# Fitting a nanobody to a PadR-family surface

Aromatic rings and prolines offer a binder surfaces to bury, but charged neighbours can make that burial costly. The site on this target, a PadR N-terminal domain-containing transcription regulator from a Candidatus Bathyarchaeota archaeon, mixed both kinds of chemistry across helices and strands. All structures and binding effects here were model predictions, and experiments might show otherwise.

Target: MYFNIIKELYKDDLLKIKMMKMSEMEEELVRGVIRNLSRLIILWILRQESRSGYNVLKEMQRLTEQKFHPGIVYPLLYELEDETFISGEWVRKNKRRIKRYTITEKGKELLNRLHRLFEFPMKEILHDFLSNKNS

Starting nanobody: QVQLQESGGGLVQAGGSLRLSCAASGITLSDYAAAWYRQTPGKQRERIAIIFDDGYTYYVDSVKGRFTISRDDAKNTMYLQMNSLIPEDTAVYYCNLIYFGEDYQEEFWGRGTQVTVSS

The predicted pose of the binder on its target:
């Protein structure tokens, strides 16, 4: 029903509004997944080594081959710190300072829970995603 | 000597608009990201908008679509246009300059300007 209507109502303003809403919902879903994956990646990066926010951003870009704006990355760092998954410490060098982040035990526990998720309920789904390049 | 001076605050009725300005002296605005924070009594200071030196902006959800941050690097000044104000926007508003460098971070704060939105 709806697919036939789309073909007949292509220039209808109501159809355009409906198609716009569907696209916006799809984009919001994808952005939400990327935002949550970015939190996971930040925690993983900081589990390897304490880092400044600048170095976290650079490492995210290396690992994902995606360009990240500081305006996306720093709010995520602030949120993770507020939730105590990471902790920040100002380190002074001469007349300058930089904030370095370290993963907490709470943050490590979160990563362990996410690892178990990928091993038990998500493993089959992820295997299917990685295997279906030409479907 | 670095100074940030906010202006444009005051009393406004709900639904009204205000434009805040932050003039910087002793520092070149174009080297910094610029942000507006607000604070209500008994709460932590909240960053509500930020604009980077390349023009990229970010807003918290509570002000998105109503507030617009901008910068005029030639005048060494940044702005916050606040539209459709509600009583919950009542706060002291602070401007803040932030440098997110590879080897260091640096920030400066203004003294704050009161915004009061009456119902």
């Amino acid at each position: 029903m709806y697919f036939n209507i789309i073909k007949e109502l292509y220039k209808d303003d109501l159809l355009k509004i409906k198609m716009m809403k569907m696209s916006e919902m799809e984009e919001e879903l994808v952005r939400g997944v990327i935002r949550n994956l970015s939190r996971l990646i930040i925690l993983w990066i900081l589990r390897q080594e304490s880092r400044s926010g600048y170095n976290v951003l650079k490492e995210m870009q290396r690992l994902t081959e995606q360009k990240f704006h500081p305006g996306i990355v720093y709010p995520l760092l602030y949120e993770l710190e507020d939730e105590t998954f990471i902790s920040g410490e100002w380190v002074r060098k001469n007349k300058r300072r930089i904030k370095r982040y370290t993963i907490t035990e709470k943050g490590k526990e979160l990563l362990n829970r996410l690892h178990r998720l990928f091993e038990f309920p998500m493993k089959e789904i992820l295997h299917d995603f990685l295997s279906n390049k030409n479907s | 000597q670095v100074q940030l001076q906010e202006s444009g605050g005051g009393l406004v009725q709900a639904g009204g608009s205000l434009r805040l300005s932050c003039a910087a002296s002793g520092i070149t605005l174009s080297d910094y990201a610029a942000a507006w924070y607000r604070q209500t009594p008994g709460k932590q200071r909240e960053r509500i908008a930020i604009i980077f030196d390349d023009g990229y902006t970010y807003y918290v959800d509570s002000v998105k679509g109503r507030f617009t941050i901008s910068r005029d690097d030639a005048k060494n000044t940044m702005y916050l246009q606040m539209n459709s104000l509600i009583p919950e926007d009542t706060a002291v508003y602070y401007c803040n300059l932030i440098y997110f460098g590879e080897d260091y971070q640096e920030e400066f704060w203004g003294r704050g300007t009161q915004v009061t939105v009456s119902s």

Numbering runs sequentially along each chain, without an antibody scheme. Mutations always refer to the binder, and each step was compared with the parent, the best design up to then.

Initially, the binder's CDR2 loop lay against target His69, Pro70, Gly71 and Pro75, and its framework Arg47 met target Tyr78. CDR3 reached target Tyr54, Tyr74 and the strands bearing Trp90 and Arg97.

## Step 1: D53Q

Binder Asp53, in CDR2, had no stable target contact. With glutamine, the design was predicted to bind more tightly and became the parent. Gln53 made no stable contact either, but binder Tyr58 gained a hydrogen bond to target Glu79, so the benefit may have been indirect.

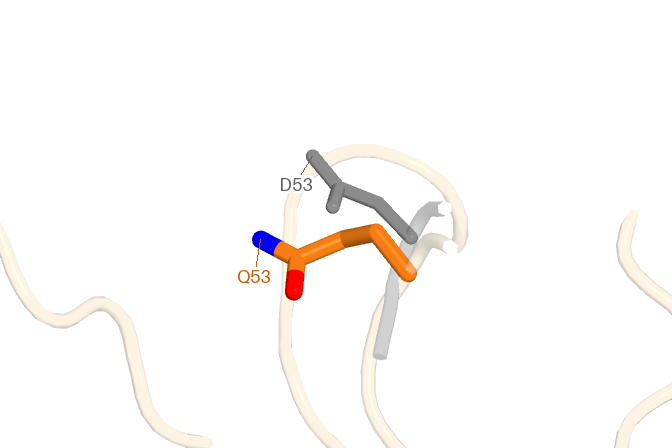
D53Q, with no target residue close enough to draw; close-ups show old side chains in gray, new ones in orange and target residues in blue. The close-ups each come from a single predicted structure, whose polar contacts are dashed; some don't hold up in repeat predictions, and the text doesn't count them.

## Step 2: D54G/Q105E

Binder Asp54 hydrogen-bonded to target His69, while Gln105 in CDR3 touched target Trp90 and Ile98 and bonded to the backbones of Arg97 and Lys99. Computed binding went up, and both mutations were kept.

Gly54 lost its contact, but binder Phe52 gained target Tyr74 and Pro75, and binder Ile50 reached target Tyr78. Glu105 retained the Arg97 backbone bond. Either a resettled CDR2 or added negative charge near the basic strand could have helped.

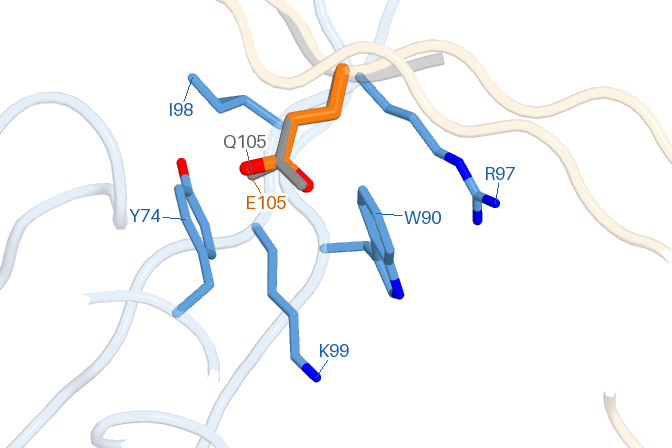
Q105E with target Tyr74, Trp90, Arg97, Ile98 and Lys99.

## Step 3: F52V/D103W

Binder Phe52 covered target Pro70, Gly71, Tyr74 and Pro75; Asp103 only grazed target Ile98. The pair was predicted to weaken binding greatly. The binder shifted, Val52 reached only Gly71, and Trp103 stayed peripheral. Losing the broad ring was a plausible cause, though not an isolated one.

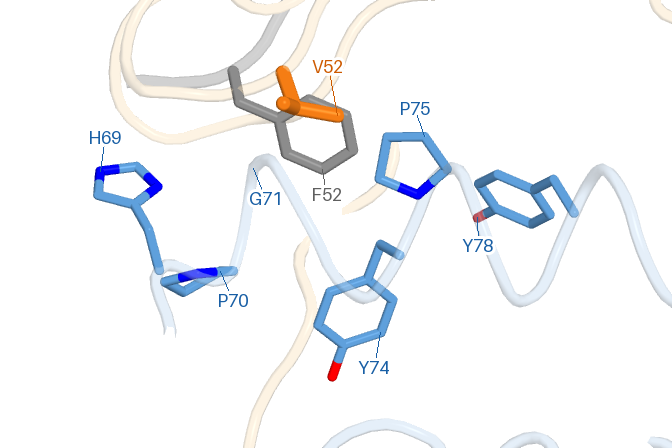
F52V with target His69, Pro70, Gly71, Tyr74, Pro75 and Tyr78.

## Step 4: G54L/Y56D/Y58M/D103E

Binder Gly54 lacked contacts, Tyr56 lay against target His69, Gly71 and Ile72, and Tyr58 met target Pro75, Tyr78 and Glu79. Asp103 skimmed target Ile98. This variant was predicted to bind more tightly and became the parent.

Leu54 took over Tyr56's former patch, while Asp56 formed a salt bridge with target Arg35. Met58 stretched along target Tyr78, Glu79 and Asp82, and Glu103 remained marginal. Binder Gln53 now reached target His69 and Gly71, and Phe52 moved toward Tyr78. The loop seemed to have redistributed its jobs, adding a charge pair while keeping the patch covered.

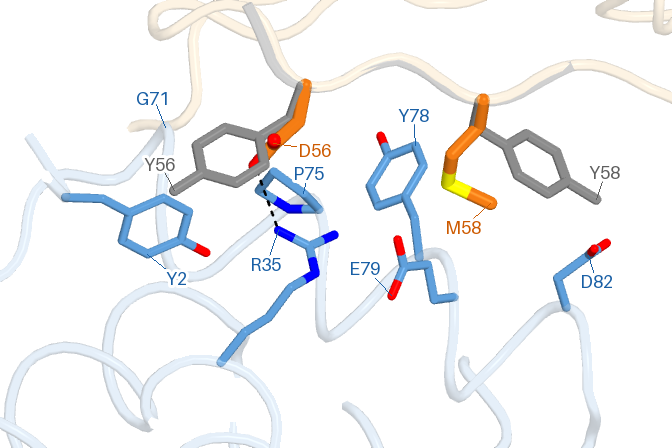
Y58M and Y56D, with the old binder laid onto the new pose, near target Arg35, Pro75, Tyr78, Glu79 and Asp82.

## Step 5: E102W

Binder Glu102 rested against target Tyr54 and formed a salt bridge with Lys58. Computed binding fell sharply. Tryptophan hardly reached Tyr54 and could not pair with the lysine, suggesting that charge suited this spot better than bulk.

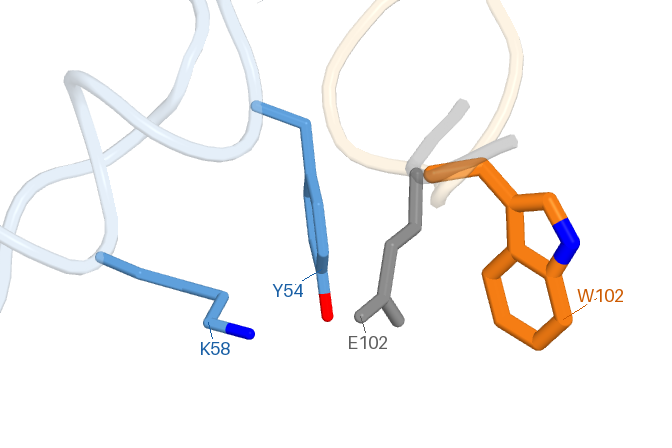
E102W with target Tyr54 and Lys58.

## Step 6: L54V/F100W

Binder Leu54 covered target His69, Gly71 and Ile72, and Phe100 sat against target Pro70, Tyr74 and Tyr78. The variant was predicted to bind much more weakly. Trp100 kept Pro70 and Tyr74 and hydrogen-bonded to Tyr78, but Val54 lost its patch. Valine was probably too short, although the larger ring may also have disturbed the fit.

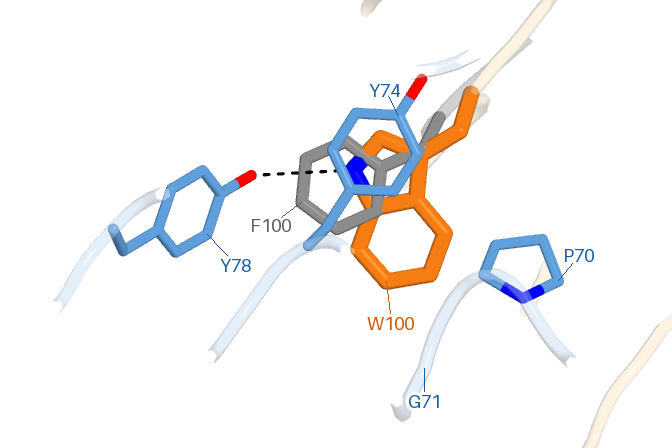
F100W with target Pro70, Gly71, Tyr74 and Tyr78.

## Step 7: L54V/D56N/G101I/E107L

Binder Leu54 covered the target's His69 patch, Gly101 brushed target Tyr54 and Ile98, and Asp56 and Glu107 paired with target Arg35 and Arg97, respectively. Computed binding dropped steeply, and no reliable pose emerged. Removing both charges while shortening the leucine may have cost too much.

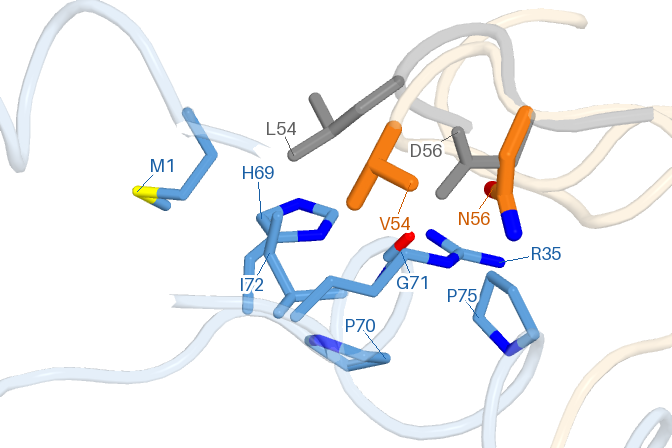
L54V and D56N, laid onto the parent's pose, near target Arg35, His69, Gly71, Ile72 and Pro75.

## Step 8: L54D/D56Y/M58Y/G101S

These mutations restored starting residues where binder Leu54, Asp56 and Met58 met target His69, Arg35 and Tyr78, respectively, and replaced the marginal Gly101. They were predicted to weaken binding greatly. Asp54 hydrogen-bonded to target His69 and Tyr58 to Glu79, while Ser101 stayed peripheral. Those bonds apparently could not replace the leucine's packing and the Arg35 salt bridge.

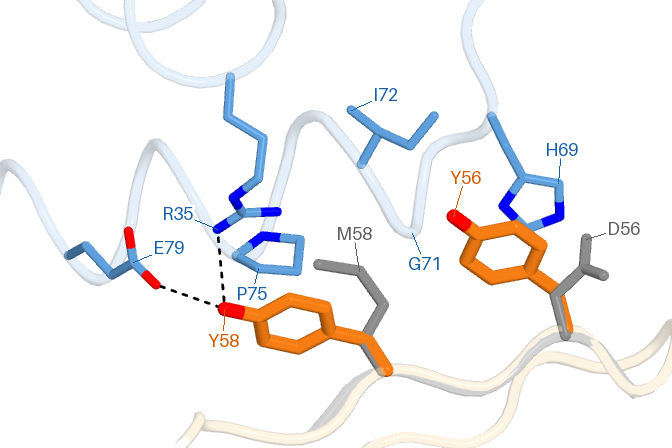
M58Y and D56Y, with the old binder laid onto the new pose, near target Arg35, His69, Gly71, Pro75 and Glu79.

## Step 9: Q53N/F100L/G101M/E105W

Binder Gln53 touched target His69 and Gly71, Phe100 met Pro70, Tyr74 and Tyr78, Gly101 grazed Tyr54, and Glu105 lay against Trp90. Computed binding went down.

Asn53 kept its partners, and Met101 and Trp105 added contacts. However, Leu100 lost target Tyr78, and binder Glu102 left target Tyr54 and Lys58 for Arg96. Those losses may have outweighed the gains.

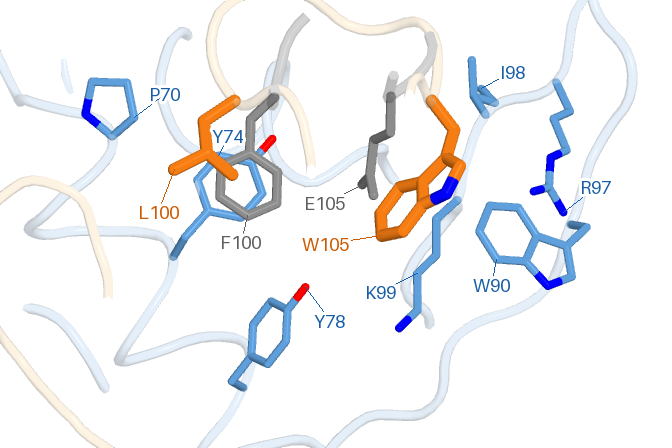
E105W and F100L with target Pro70, Tyr74, Tyr78, Trp90, Arg97 and Lys99.

## Step 10: I50H

Binder Ile50, in CDR2, leaned on target Tyr78. With histidine, the design was predicted to bind far more weakly. His50 still touched Tyr78, but binder Phe52 lost that ring and Gln53 lost its contacts. The flat, polar side chain probably unsettled the surrounding packing.

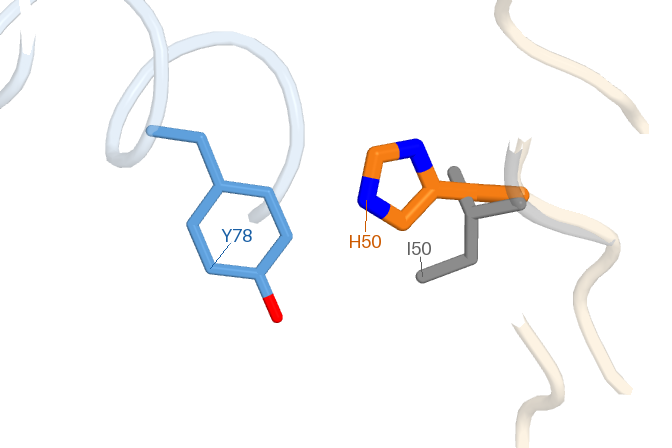
I50H, with the old binder laid onto the new pose, beside target Tyr78.

## Step 11: L54G/M58Q/I98L/Y104D

Binder Leu54 covered the target's His69 patch, Met58 touched target Tyr78 and Ile98 grazed it, and Tyr104 lay against target Arg96. Computed binding plunged. Without a trustworthy pose, the loss of nonpolar surface was only a possible explanation.

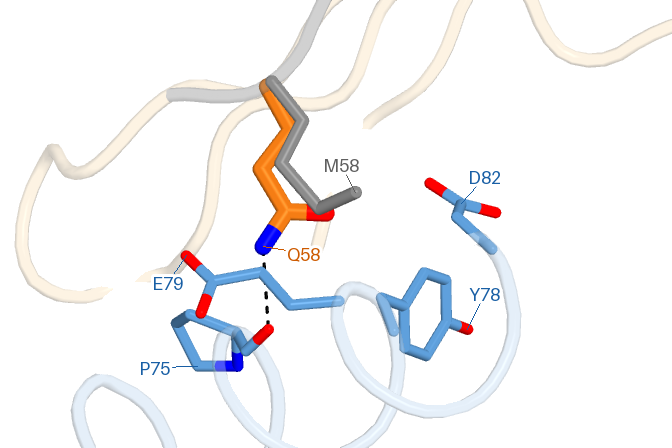
M58Q with target Pro75, Tyr78, Glu79 and Asp82.

## Step 12: Q53D/M58Y/E103D/E105F

Binder Gln53 met target His69 and Gly71, Met58 ran along Tyr78, Glu103 skimmed Ile98, and Glu105 touched Trp90. The set was predicted to weaken binding severely. No dependable pose was found, so contacts could not explain the loss.

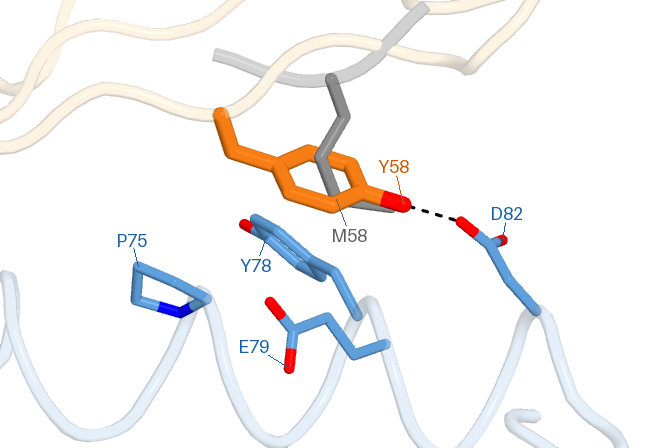
M58Y with target Pro75, Tyr78, Glu79 and Asp82.

## Step 13: E107Q

Binder Glu107, in CDR3, formed a salt bridge with target Arg97. Computed binding was essentially unchanged, and the parent stayed. Gln107 only brushed target Trp90 and Arg97, so this bridge seemed dispensable, perhaps because water competed for both charges.

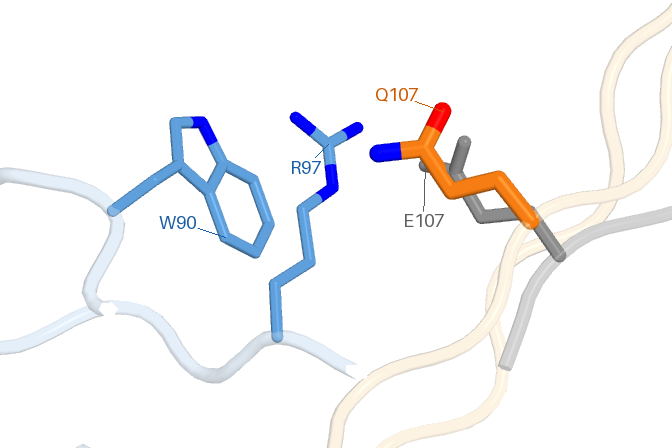
E107Q with target Trp90 and Arg97.

## Step 14: E103D

Binder Glu103 made glancing contact with target Ile98. Shortening it left predicted binding about level, and the parent was retained. Asp103 was equally peripheral, suggesting that the gain in step 4 came from CDR2.

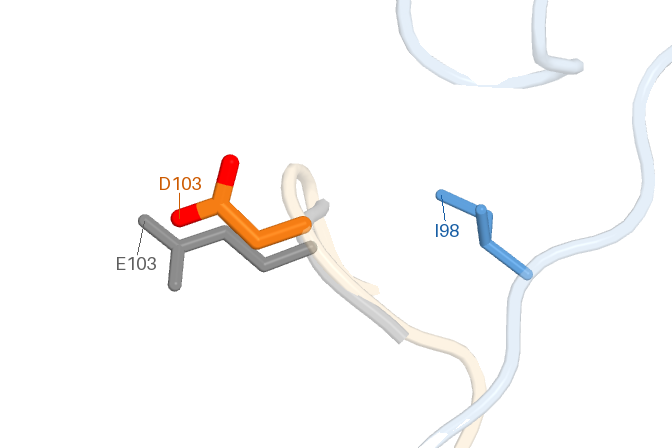
E103D beside target Ile98.

## Step 15: Q53R/L54G/M58R/E105D

Binder Gln53 and Leu54 shared target His69 and Gly71, Met58 touched Tyr78, Glu79 and Asp82, and Glu105 met Trp90. The variant was predicted to bind more weakly.

Arg58 formed salt bridges with target Glu79 and Asp82, and Asp105 kept its strand contacts. But Arg53 and Gly54 left their patch uncovered, and binder Glu102 lost target Lys58. The new charge pairs apparently did not compensate.

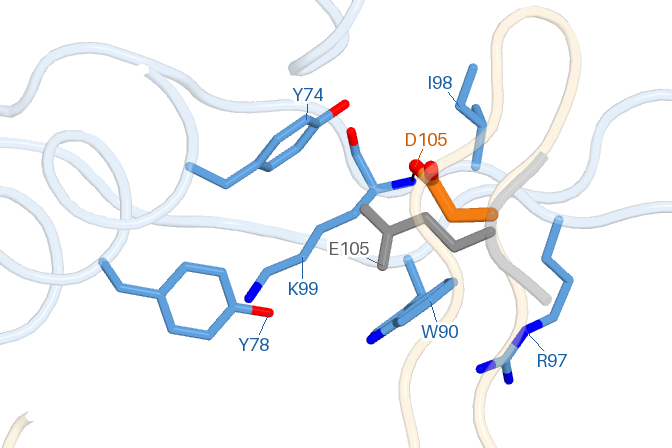
E105D with target Tyr74, Trp90, Arg97, Ile98 and Lys99.

## Step 16: M58I

Binder Met58 lay along target Tyr78, Glu79 and Asp82. Computed binding held roughly steady, so methionine stayed. Ile58 kept Tyr78 and Glu79, implying that reaching Asp82 mattered little.

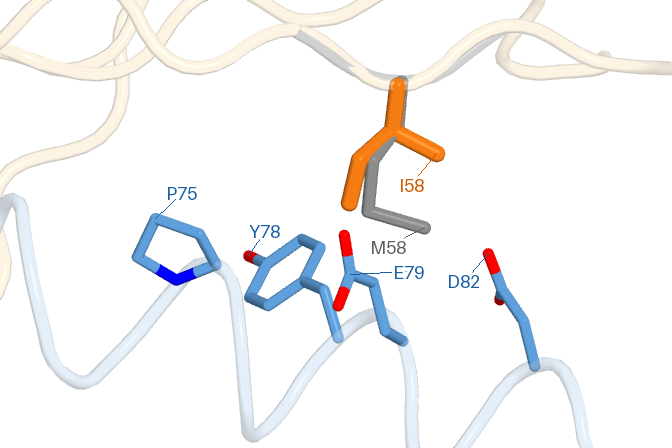
M58I with target Pro75, Tyr78, Glu79 and Asp82.

## Step 17: F52L/D56L

Binder Phe52 rested on target Tyr74, Pro75 and Tyr78, and Asp56 paired with target Arg35. Computed binding went down dramatically, with no credible pose. Leucine could supply neither the ring nor the charge, and either loss might have been responsible.

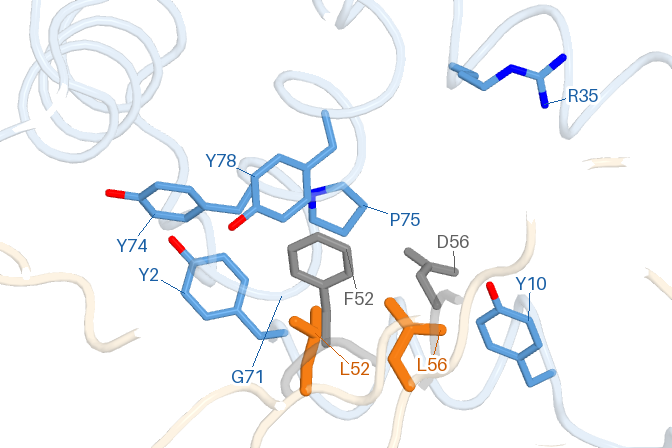
F52L and D56L with target Arg35, Gly71, Tyr74, Pro75 and Tyr78.

## Step 18: F52Y/F100L

Binder Phe52 and Phe100 both touched target Tyr74 and Tyr78. Replacing them was predicted to weaken binding greatly. The pose moved: Tyr52 hydrogen-bonded to the target's Gly71 backbone, Leu100 kept only Tyr74, and binder Arg47 and Ile50 lost target Tyr78. The nonpolar cluster seemed to have come apart.

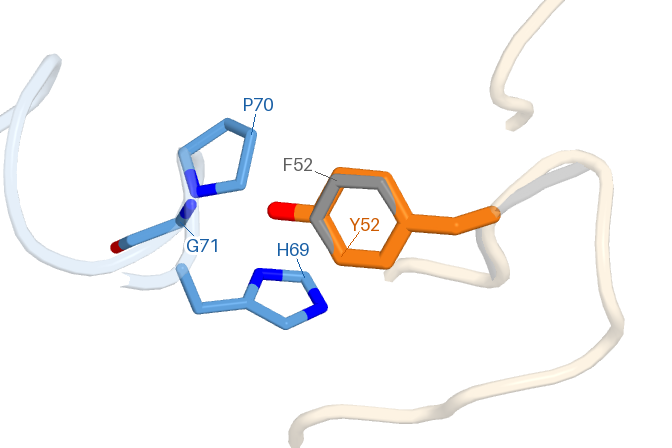
F52Y, with the old binder laid onto the new pose, near target His69, Pro70 and Gly71.

## The resulting design

The best design came from step 4 and carried D53Q/D54L/Y56D/Y58M/D103E/Q105E. It was predicted to bind far more tightly than the starting nanobody, with a confidently modelled interface.

Final nanobody: QVQLQESGGGLVQAGGSLRLSCAASGITLSDYAAAWYRQTPGKQRERIAIIFQLGDTMYVDSVKGRFTISRDDAKNTMYLQMNSLIPEDTAVYYCNLIYFGEEYEEEFWGRGTQVTVSS

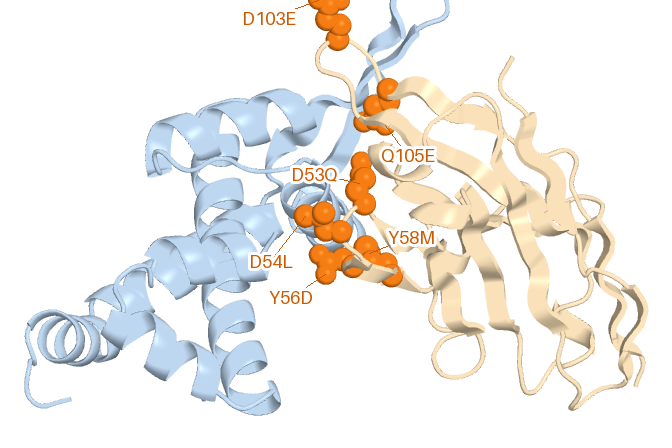
The final complex, with the target pale blue, the binder pale orange and side chains that differ from the start as orange spheres.

## What the target wants

The predictions favored nonpolar packing around target Tyr74, Pro75 and Tyr78, supplied by binder Ile50, Phe52, Phe100 and either methionine or isoleucine at 58. They favored Gln53 and Leu54 over the target's His69 patch, and acids at binder positions 56 and 102 facing target Arg35 and Lys58. Binder Glu105 held the strand through a backbone bond, while positions 103 and 107 tolerated conservative changes.

The clearest changes to avoid were histidine at 50 and tryptophan at 102. Designs that shortened Leu54, removed the Asp56 charge or replaced either phenylalanine also lost computed binding, although those mutations always came with others.